Interviewer: The target is a bacterial SpoVT-AbrB domain-containing protein, and the binder is a 94-residue minibinder.

Target: MKKGDHMNETQRSGIIRRFDDLGRIVVPREIRKLLQLHEGDAMEVSVAGNSIRLDRHQPLRFWEALCGPCLTAFCRNFQLACAICDTEHVLASRVTTIPKGSMLSQTVKDHIRALEPYFYSPGSQIPLLEDGSHMIDTLFPAGTKGQPIGAVVLPHYRTVTEEERICARLLADILTETIIQEEKNI

Starting design: MDREEMERILFEMSEEVREGERKAANREFTPEELEEFRRFARRMKERVEELAERLLETATPEERAEIEEFRLNAFHYHIAFAGISPFARRQLAQ

Co-folded model of the target and the binder:
Amino acid sequence: MKKGDHMNETQRSGIIRRFDDLGRIVVPREIRKLLQLHEGDAMEVSVAGNSIRLDRHQPLRFWEALCGPCLTAFCRNFQLACAICDTEHVLASRVTTIPKGSMLSQTVKDHIRALEPYFYSPGSQIPLLEDGSHMIDTLFPAGTKGQPIGAVVLPHYRTVTEEERICARLLADILTETIIQEEKNI
Amino acid sequence: MDREEMERILFEMSEEVREGERKAANREFTPEELEEFRRFARRMKERVEELAERLLETATPEERAEIEEFRLNAFHYHIAFAGISPFARRQLAQ
């Protein structure tokens, strides 16, 4: 039962887990590490033929097409890094190599869910990503009370000017109005 | 029992979003399918609000938190429908 001549293919040998009496099943740690899944990650559960499929929950994926041009215009005009996020992940960014779907730090998620902006302070720096990277200068949440959608975030590479912040807030408001209007018009 | 209906609604929405994403990504929507997709989204929005409103009338504090999380999860699926629909419409116009 062991064809050990291909040890680098251990994930192909199959890992068996059992549902418990509440319908729970453990995703093996090696698979979670391979796919960079962490405690609290939102997963969408679906049926694929005779299989259960788990995918990252990314409700704003198709809004990415809107985010790209907006980010390009913003960053060209201000020479400033910018990212757009949903409530869990980075959707798009400019300036840095932040992969799509990068998980937000818990502090950023909390700001987004509470619709609370953040402004850089030397004594209270917060990272954009859950791995502790990309300290942020400015965060403006997108959404309305009770309906958080995401955020516009400016990484802290330099002090952000008042003009840049006003435009970042406007961008977050435009995203909010655009998304809400389309949700209402469907 | 009411938990089962909330789960059923979210499951139905997630399946339709996934299928819509696939069709949009592969340029497979017909005009009739896109209109049905939009109708589904509107119907589910009504189902979510109807169920949440009814459940909230007699909810304990614990149940209220669950119902509000349900409403938020459903809202995020509605946003997904709203993102797919205009993208697919633009594809059909070309």

How does the binder sit?

Designer: Its third helix lies across target residues including Pro59, Leu60, Pro148 and Ile149. The first reaches Glu44, Arg61 and Phe62, while the second meets the target's tail, Glu183 to Ile186. These structures are modeled, so every binding effect is a prediction rather than a measurement. Each design is compared with the best so far, the incumbent.

Interviewer: Binder Phe81 only grazes target Ile186. Will F81H let the binder engage more strongly?

Designer: No, much less strongly in the prediction, with no reliable pose. So slight a contact explains little; polar histidine may disturb the binder's own packing.

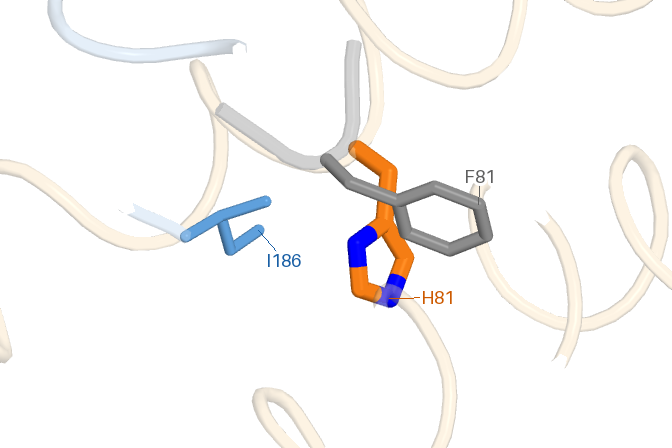
F81H overlaid on the incumbent's pose near Ile186, with the old side chain gray, the new one orange and target residues blue. Dashes in these pictures mark polar contacts in a single prediction; only those that persist from model to model count as bonds in the text.

Interviewer: Binder Ala41 rests against target Ile186. Would A41K help or hurt?

Designer: Hurt badly, the model says, and the binder's placement becomes uncertain. A long, charged lysine probably fits poorly where a methyl group meets a hydrophobic neighbor.

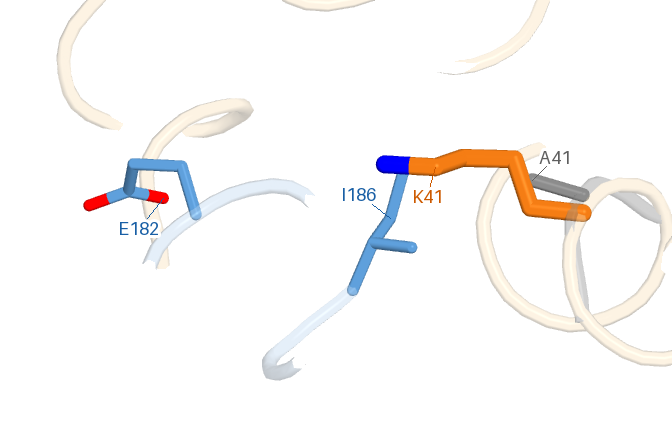
A41K overlaid on the incumbent's pose, with target Glu182 and Ile186.

Interviewer: Binder Phe75 packs against target Gln147, Ile149 and Ile180. Does F75M bring stronger binding?

Designer: No, predicted binding weakens sharply, without a dependable pose. Methionine is hydrophobic too, but this patch may need a broad, rigid ring.

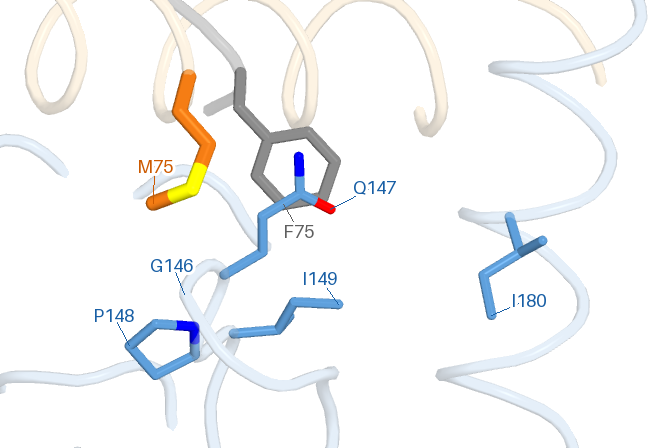
F75M with target Gln147, Ile149 and Ile180.

Interviewer: Binder Ala82 sits against target Glu182 and Glu183. Where does A82Y stand?

Designer: Far behind the incumbent in predicted binding. No clear pose emerges, suggesting too little room for tyrosine against that target helix.

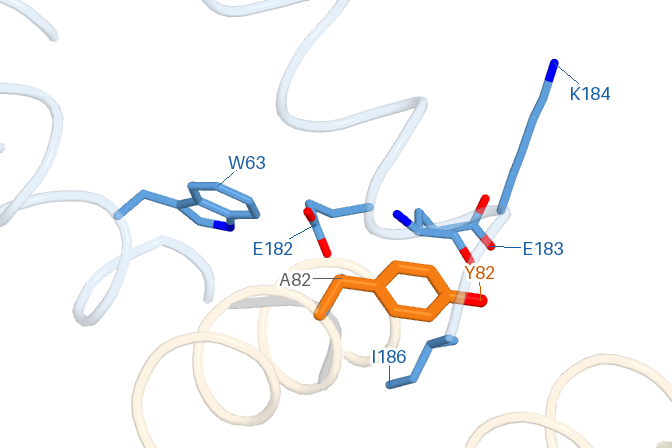
A82Y overlaid on the incumbent's pose, with target Glu182 and Glu183.

Interviewer: Binder Ile79 touches target Leu60, Trp63, Ile149 and Ile179, and its backbone hydrogen-bonds to Trp63. Will I79L, with A82M beside those same glutamates, strengthen engagement?

Designer: No, the pair is predicted to bind less strongly. Leu79 loses Trp63 altogether. Met82 adds target Ile179, but binder Ser85 leaves Ile186. Altered branching or added bulk could shift the helix.

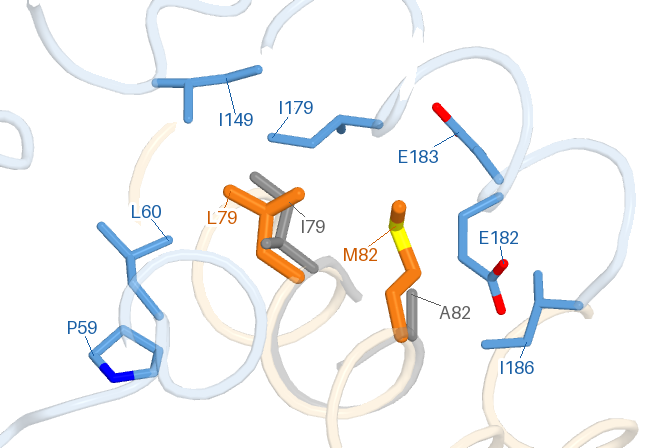
I79L and A82M with target Leu60, Ile149, Ile179, Glu182 and Glu183.

Interviewer: Binder Lys45 forms a salt bridge with target Glu183. Would K45G help or hurt, combined with I79F at that hydrophobic patch?

Designer: Hurt greatly, by prediction, leaving the pose unresolved. Glycine removes the charge and phenylalanine may crowd the patch, so either could be responsible.

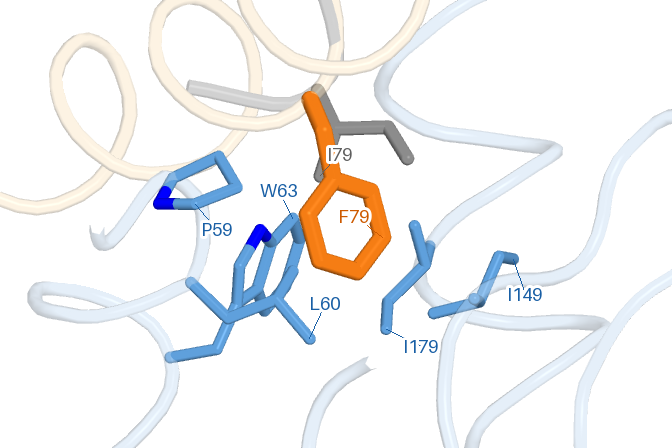
I79F overlaid on the incumbent's pose, with target Leu60, Trp63, Ile149 and Ile179.

Interviewer: Binder Leu72 lies on target Pro148, and Phe81 skims Ile186. Do L72I and F81L bring stronger binding?

Designer: Yes, stronger binding is predicted, and this becomes the incumbent. Ile72 adds target Arg113, while Leu81 remains marginal. Binder Val17 replaces Ala24 against Phe62, His78 gains a hydrogen bond to Glu183, and Ile79 trades packing on Trp63 and Ile149 for Glu183. The interface seems to resettle, though neither mutation can be credited alone.

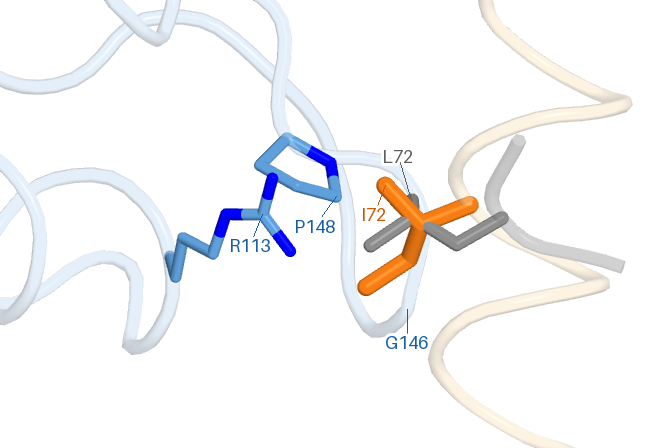
L72I with target Arg113 and Pro148.

Interviewer: Binder Arg18 hydrogen-bonds to target Ser46, while Glu21 pairs with Arg61 and touches Phe62. Where do R18I and E21D together stand?

Designer: Far behind in the prediction, with no trustworthy pose. Isoleucine cannot make that side-chain hydrogen bond, and aspartate may be too short to reach Arg61.

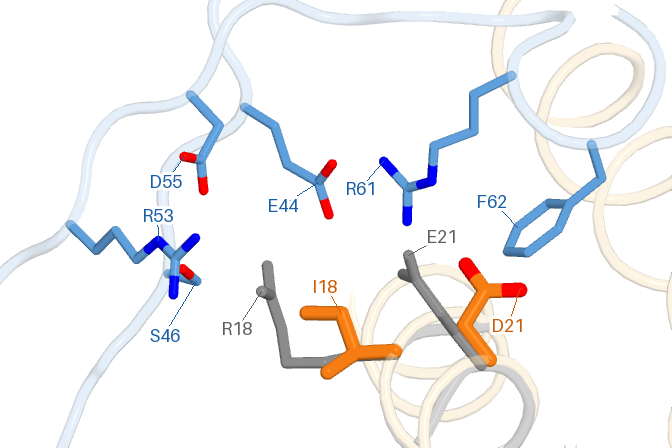
R18I and E21D overlaid on the incumbent's pose, with target Ser46, Arg61 and Phe62.

Interviewer: Binder Ala80 now touches target Phe62. Will A80N let the binder engage more strongly?

Designer: Yes, more strongly as modeled, so it joins the incumbent. Asn80 keeps Phe62 and hydrogen-bonds to the target backbone at Gln58, Pro59, Arg61 and Phe62. Binder Ser14 also gains a hydrogen bond to Glu44. An amide both donates and accepts hydrogen bonds, which probably suits this exposed backbone.

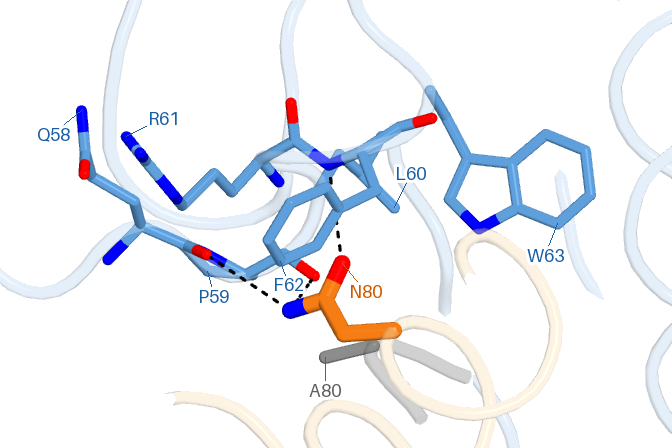
A80N with the target stretch from Gln58 to Trp63.

Interviewer: Binder Arg38 hydrogen-bonds to target Asn185's backbone and lies against Ile186. Would R38G help or hurt?

Designer: Hurt severely, in the model, and no convincing pose remains. Removing the side chain presumably releases the target's tail, and glycine may also loosen the binder's helix.

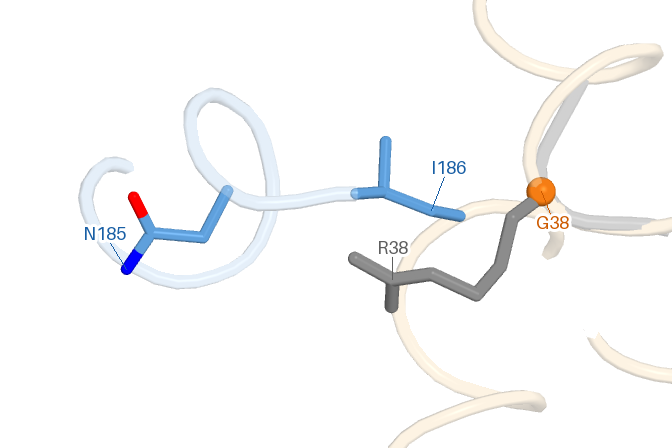
R38G overlaid on the incumbent's pose, with target Asn185 and Ile186.

Interviewer: Lys45 pairs with target Glu183, while binder His76 touches Pro59 and Thr87 and hydrogen-bonds to Pro148's backbone. Do K45A and H76M bring stronger binding?

Designer: No, computed binding falls steeply, and the pose is uncertain. Neither new side chain can reproduce the polar interaction it replaces, but their shares of the loss are unknown.

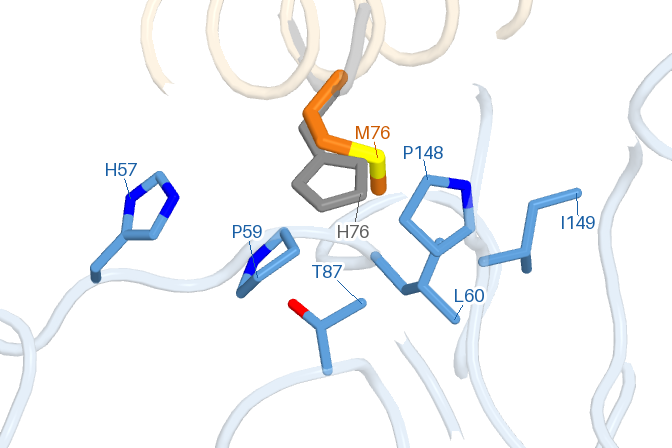
H76M overlaid on the incumbent's pose, with target Pro59, Thr87 and Pro148.

Interviewer: Binder Asn80 bonds to the target backbone between Gln58 and Phe62. Where does N80V stand?

Designer: Behind the incumbent in predicted binding. Val80 packs against Pro59 and Arg61 without those hydrogen bonds. Binder His76 gains target His57, but Ser14 loses its bond to Glu44, Val17 leaves Phe62 and Ile79 leaves Leu60. Like alanine, valine lacks the amide that seems to matter here.

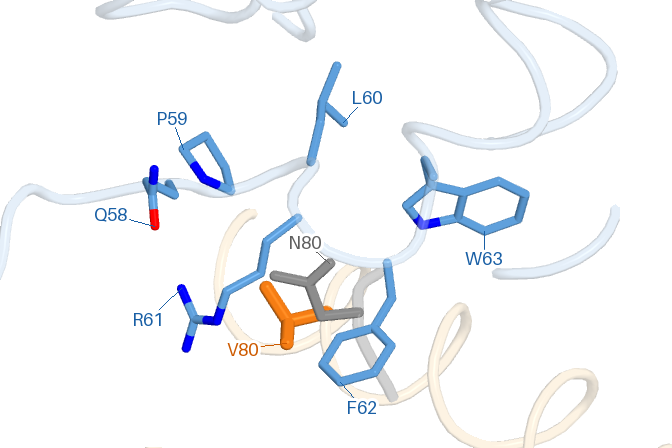
N80V with the target stretch from Gln58 to Trp63.

Interviewer: Arg38 holds target Asn185 and Ile186, and binder Gly83 brushes Phe62 and Trp63. Will R38A with G83Y strengthen engagement?

Designer: No, the prediction is far weaker, with no settled pose. Alanine favors helices but, like glycine, lacks arginine's reach. Tyrosine could also clash where there was no side chain.

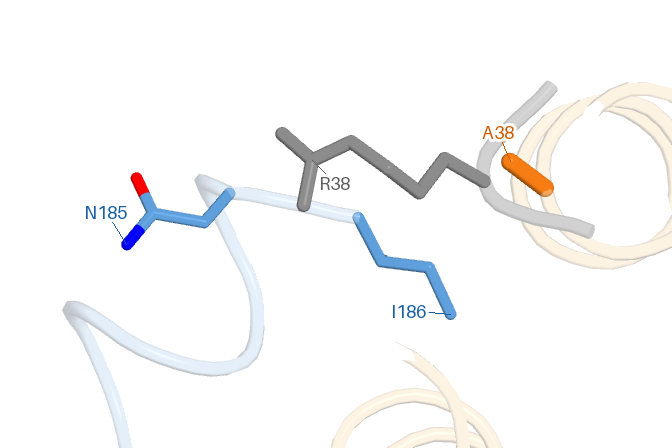
R38A with target Asn185 and Ile186.

Interviewer: Binder Ile72 rests on target Pro148, and Tyr77 hydrogen-bonds to Glu44. Would I72L with Y77R help or hurt?

Designer: Hurt heavily, by prediction, with no credible placement. Leucine supported a pose in the starting design, which casts suspicion on losing the tyrosine ring, though that mutation isn't isolated.

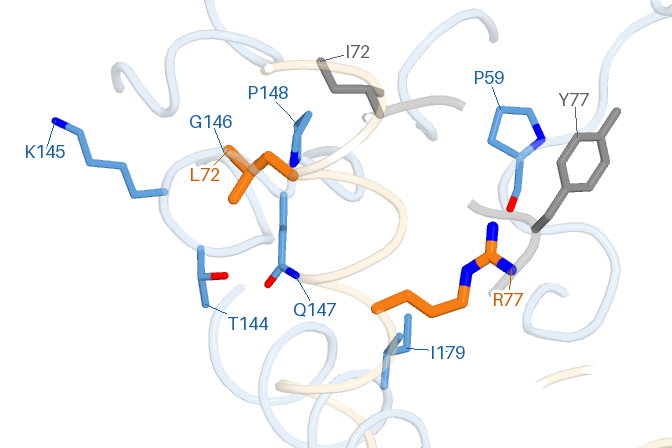
I72L and Y77R overlaid on the incumbent's pose, with target Pro59 and Thr144 to Pro148.

Interviewer: Lys45 has its salt bridge to target Glu183, and binder Asn73 barely reaches His57. Do K45R and N73H bring stronger binding?

Designer: No, predicted binding weakens greatly. Yet Arg45 keeps the bridge and adds a hydrogen bond to Glu183's backbone, and binder Arg89 pairs with Glu182. His73 grazes Arg113, and Ser14 loses its bond to Glu44. These contacts don't explain so large a drop.

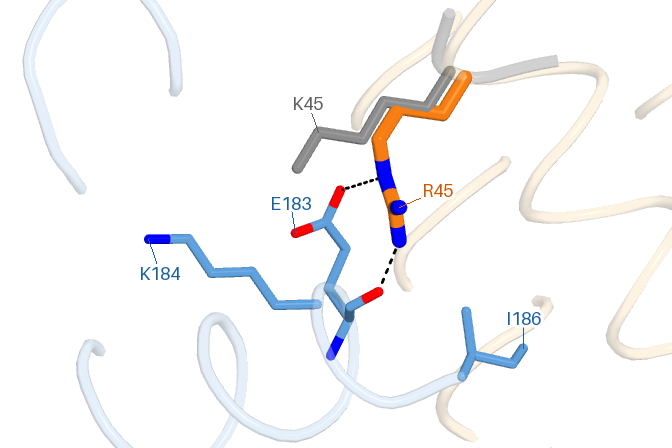
K45R with target Glu183, Lys184 and Ile186.

Interviewer: Binder His78 packs against and hydrogen-bonds to target Glu183, while Pro86 just brushes Glu182. Where do H78S and P86A together stand?

Designer: Ahead in predicted binding, and both carry forward. Ser78 keeps both interactions, and Ala86 packs against Glu182. Binder Lys45 gains a hydrogen bond to Glu183's backbone and Ile72 regains Arg113, although Ala82 leaves Ile186. A smaller polar residue may allow a closer fit, or removing proline may relax the helix.

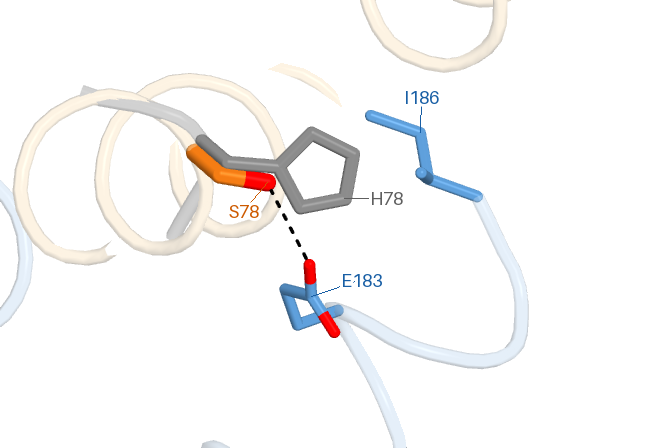
H78S with target Glu183 and Ile186.

Interviewer: Binder Phe75 now spans target Gln147, Ile149, Ile180 and Glu183. Will F75V let the binder engage more strongly?

Designer: No, far less strongly in the model. Val75 keeps only Gln147. Binder Ile72 loses Arg113 and Pro148, and Ser14 loses its bond to Glu44, although Ala24 regains Phe62 and Ile79 packs against Trp63 again. As with methionine, the missing ring is the likely cause.

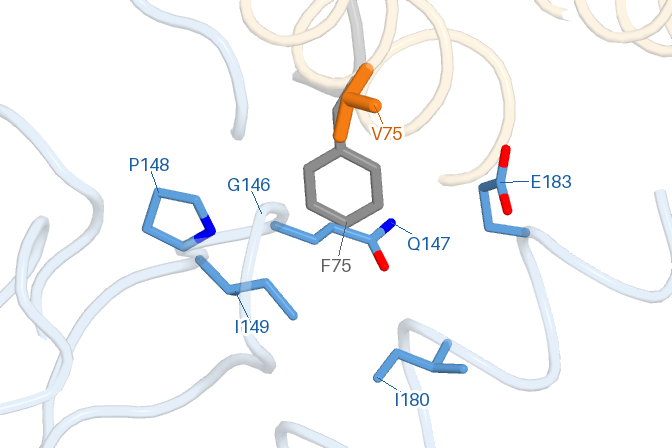
F75V with target Gln147, Ile149, Ile180 and Glu183.

Interviewer: Which design is best overall?

Designer: The one carrying L72I, H78S, N80 from A80N, F81L and P86A. It is predicted to bind far better than the start, with a confidently modeled interface.

Final design: MDREEMERILFEMSEEVREGERKAANREFTPEELEEFRRFARRMKERVEELAERLLETATPEERAEIEEFRINAFHYSINLAGISAFARRQLAQ

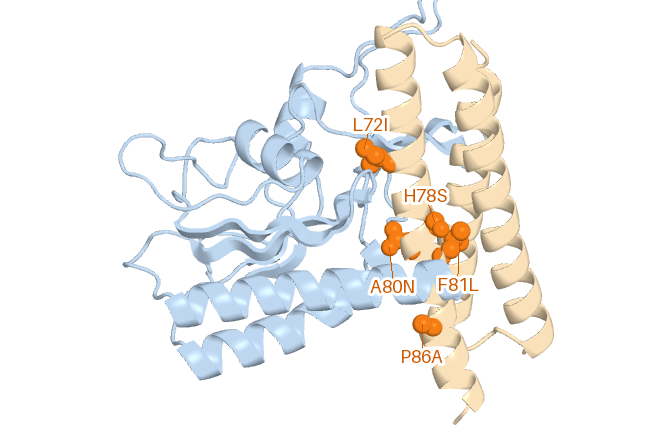
The final complex, with the target pale blue, the binder pale orange and the changed side chains as orange spheres.

Interviewer: What does this target want from a binder?

Designer: The predictions favor a third helix with an aromatic ring at binder position 75, against target Ile149 and Ile180, and asparagine at 80, bonding to the backbone around Pro59 to Phe62. They favor small alanines at 41 and 82, and arginine at 38 to hold the target's tail.

Evidence from paired mutations is less certain. It supports binder Ile72, Ser78, Leu81 and Ala86, and keeping hydrophobic Ile79 and tiny Gly83. It also supports keeping the binder's polar partners: Lys45 for target Glu183, Glu21 for Arg61, His76 for Pro148's backbone, Tyr77 for Glu44, and Arg18, which finally pairs with Glu44 and Asp55.

The models argue against bulk at binder positions 41 and 82, histidine at 81, losing the ring at 75, and stripping away the polar side chains at 38 and 80.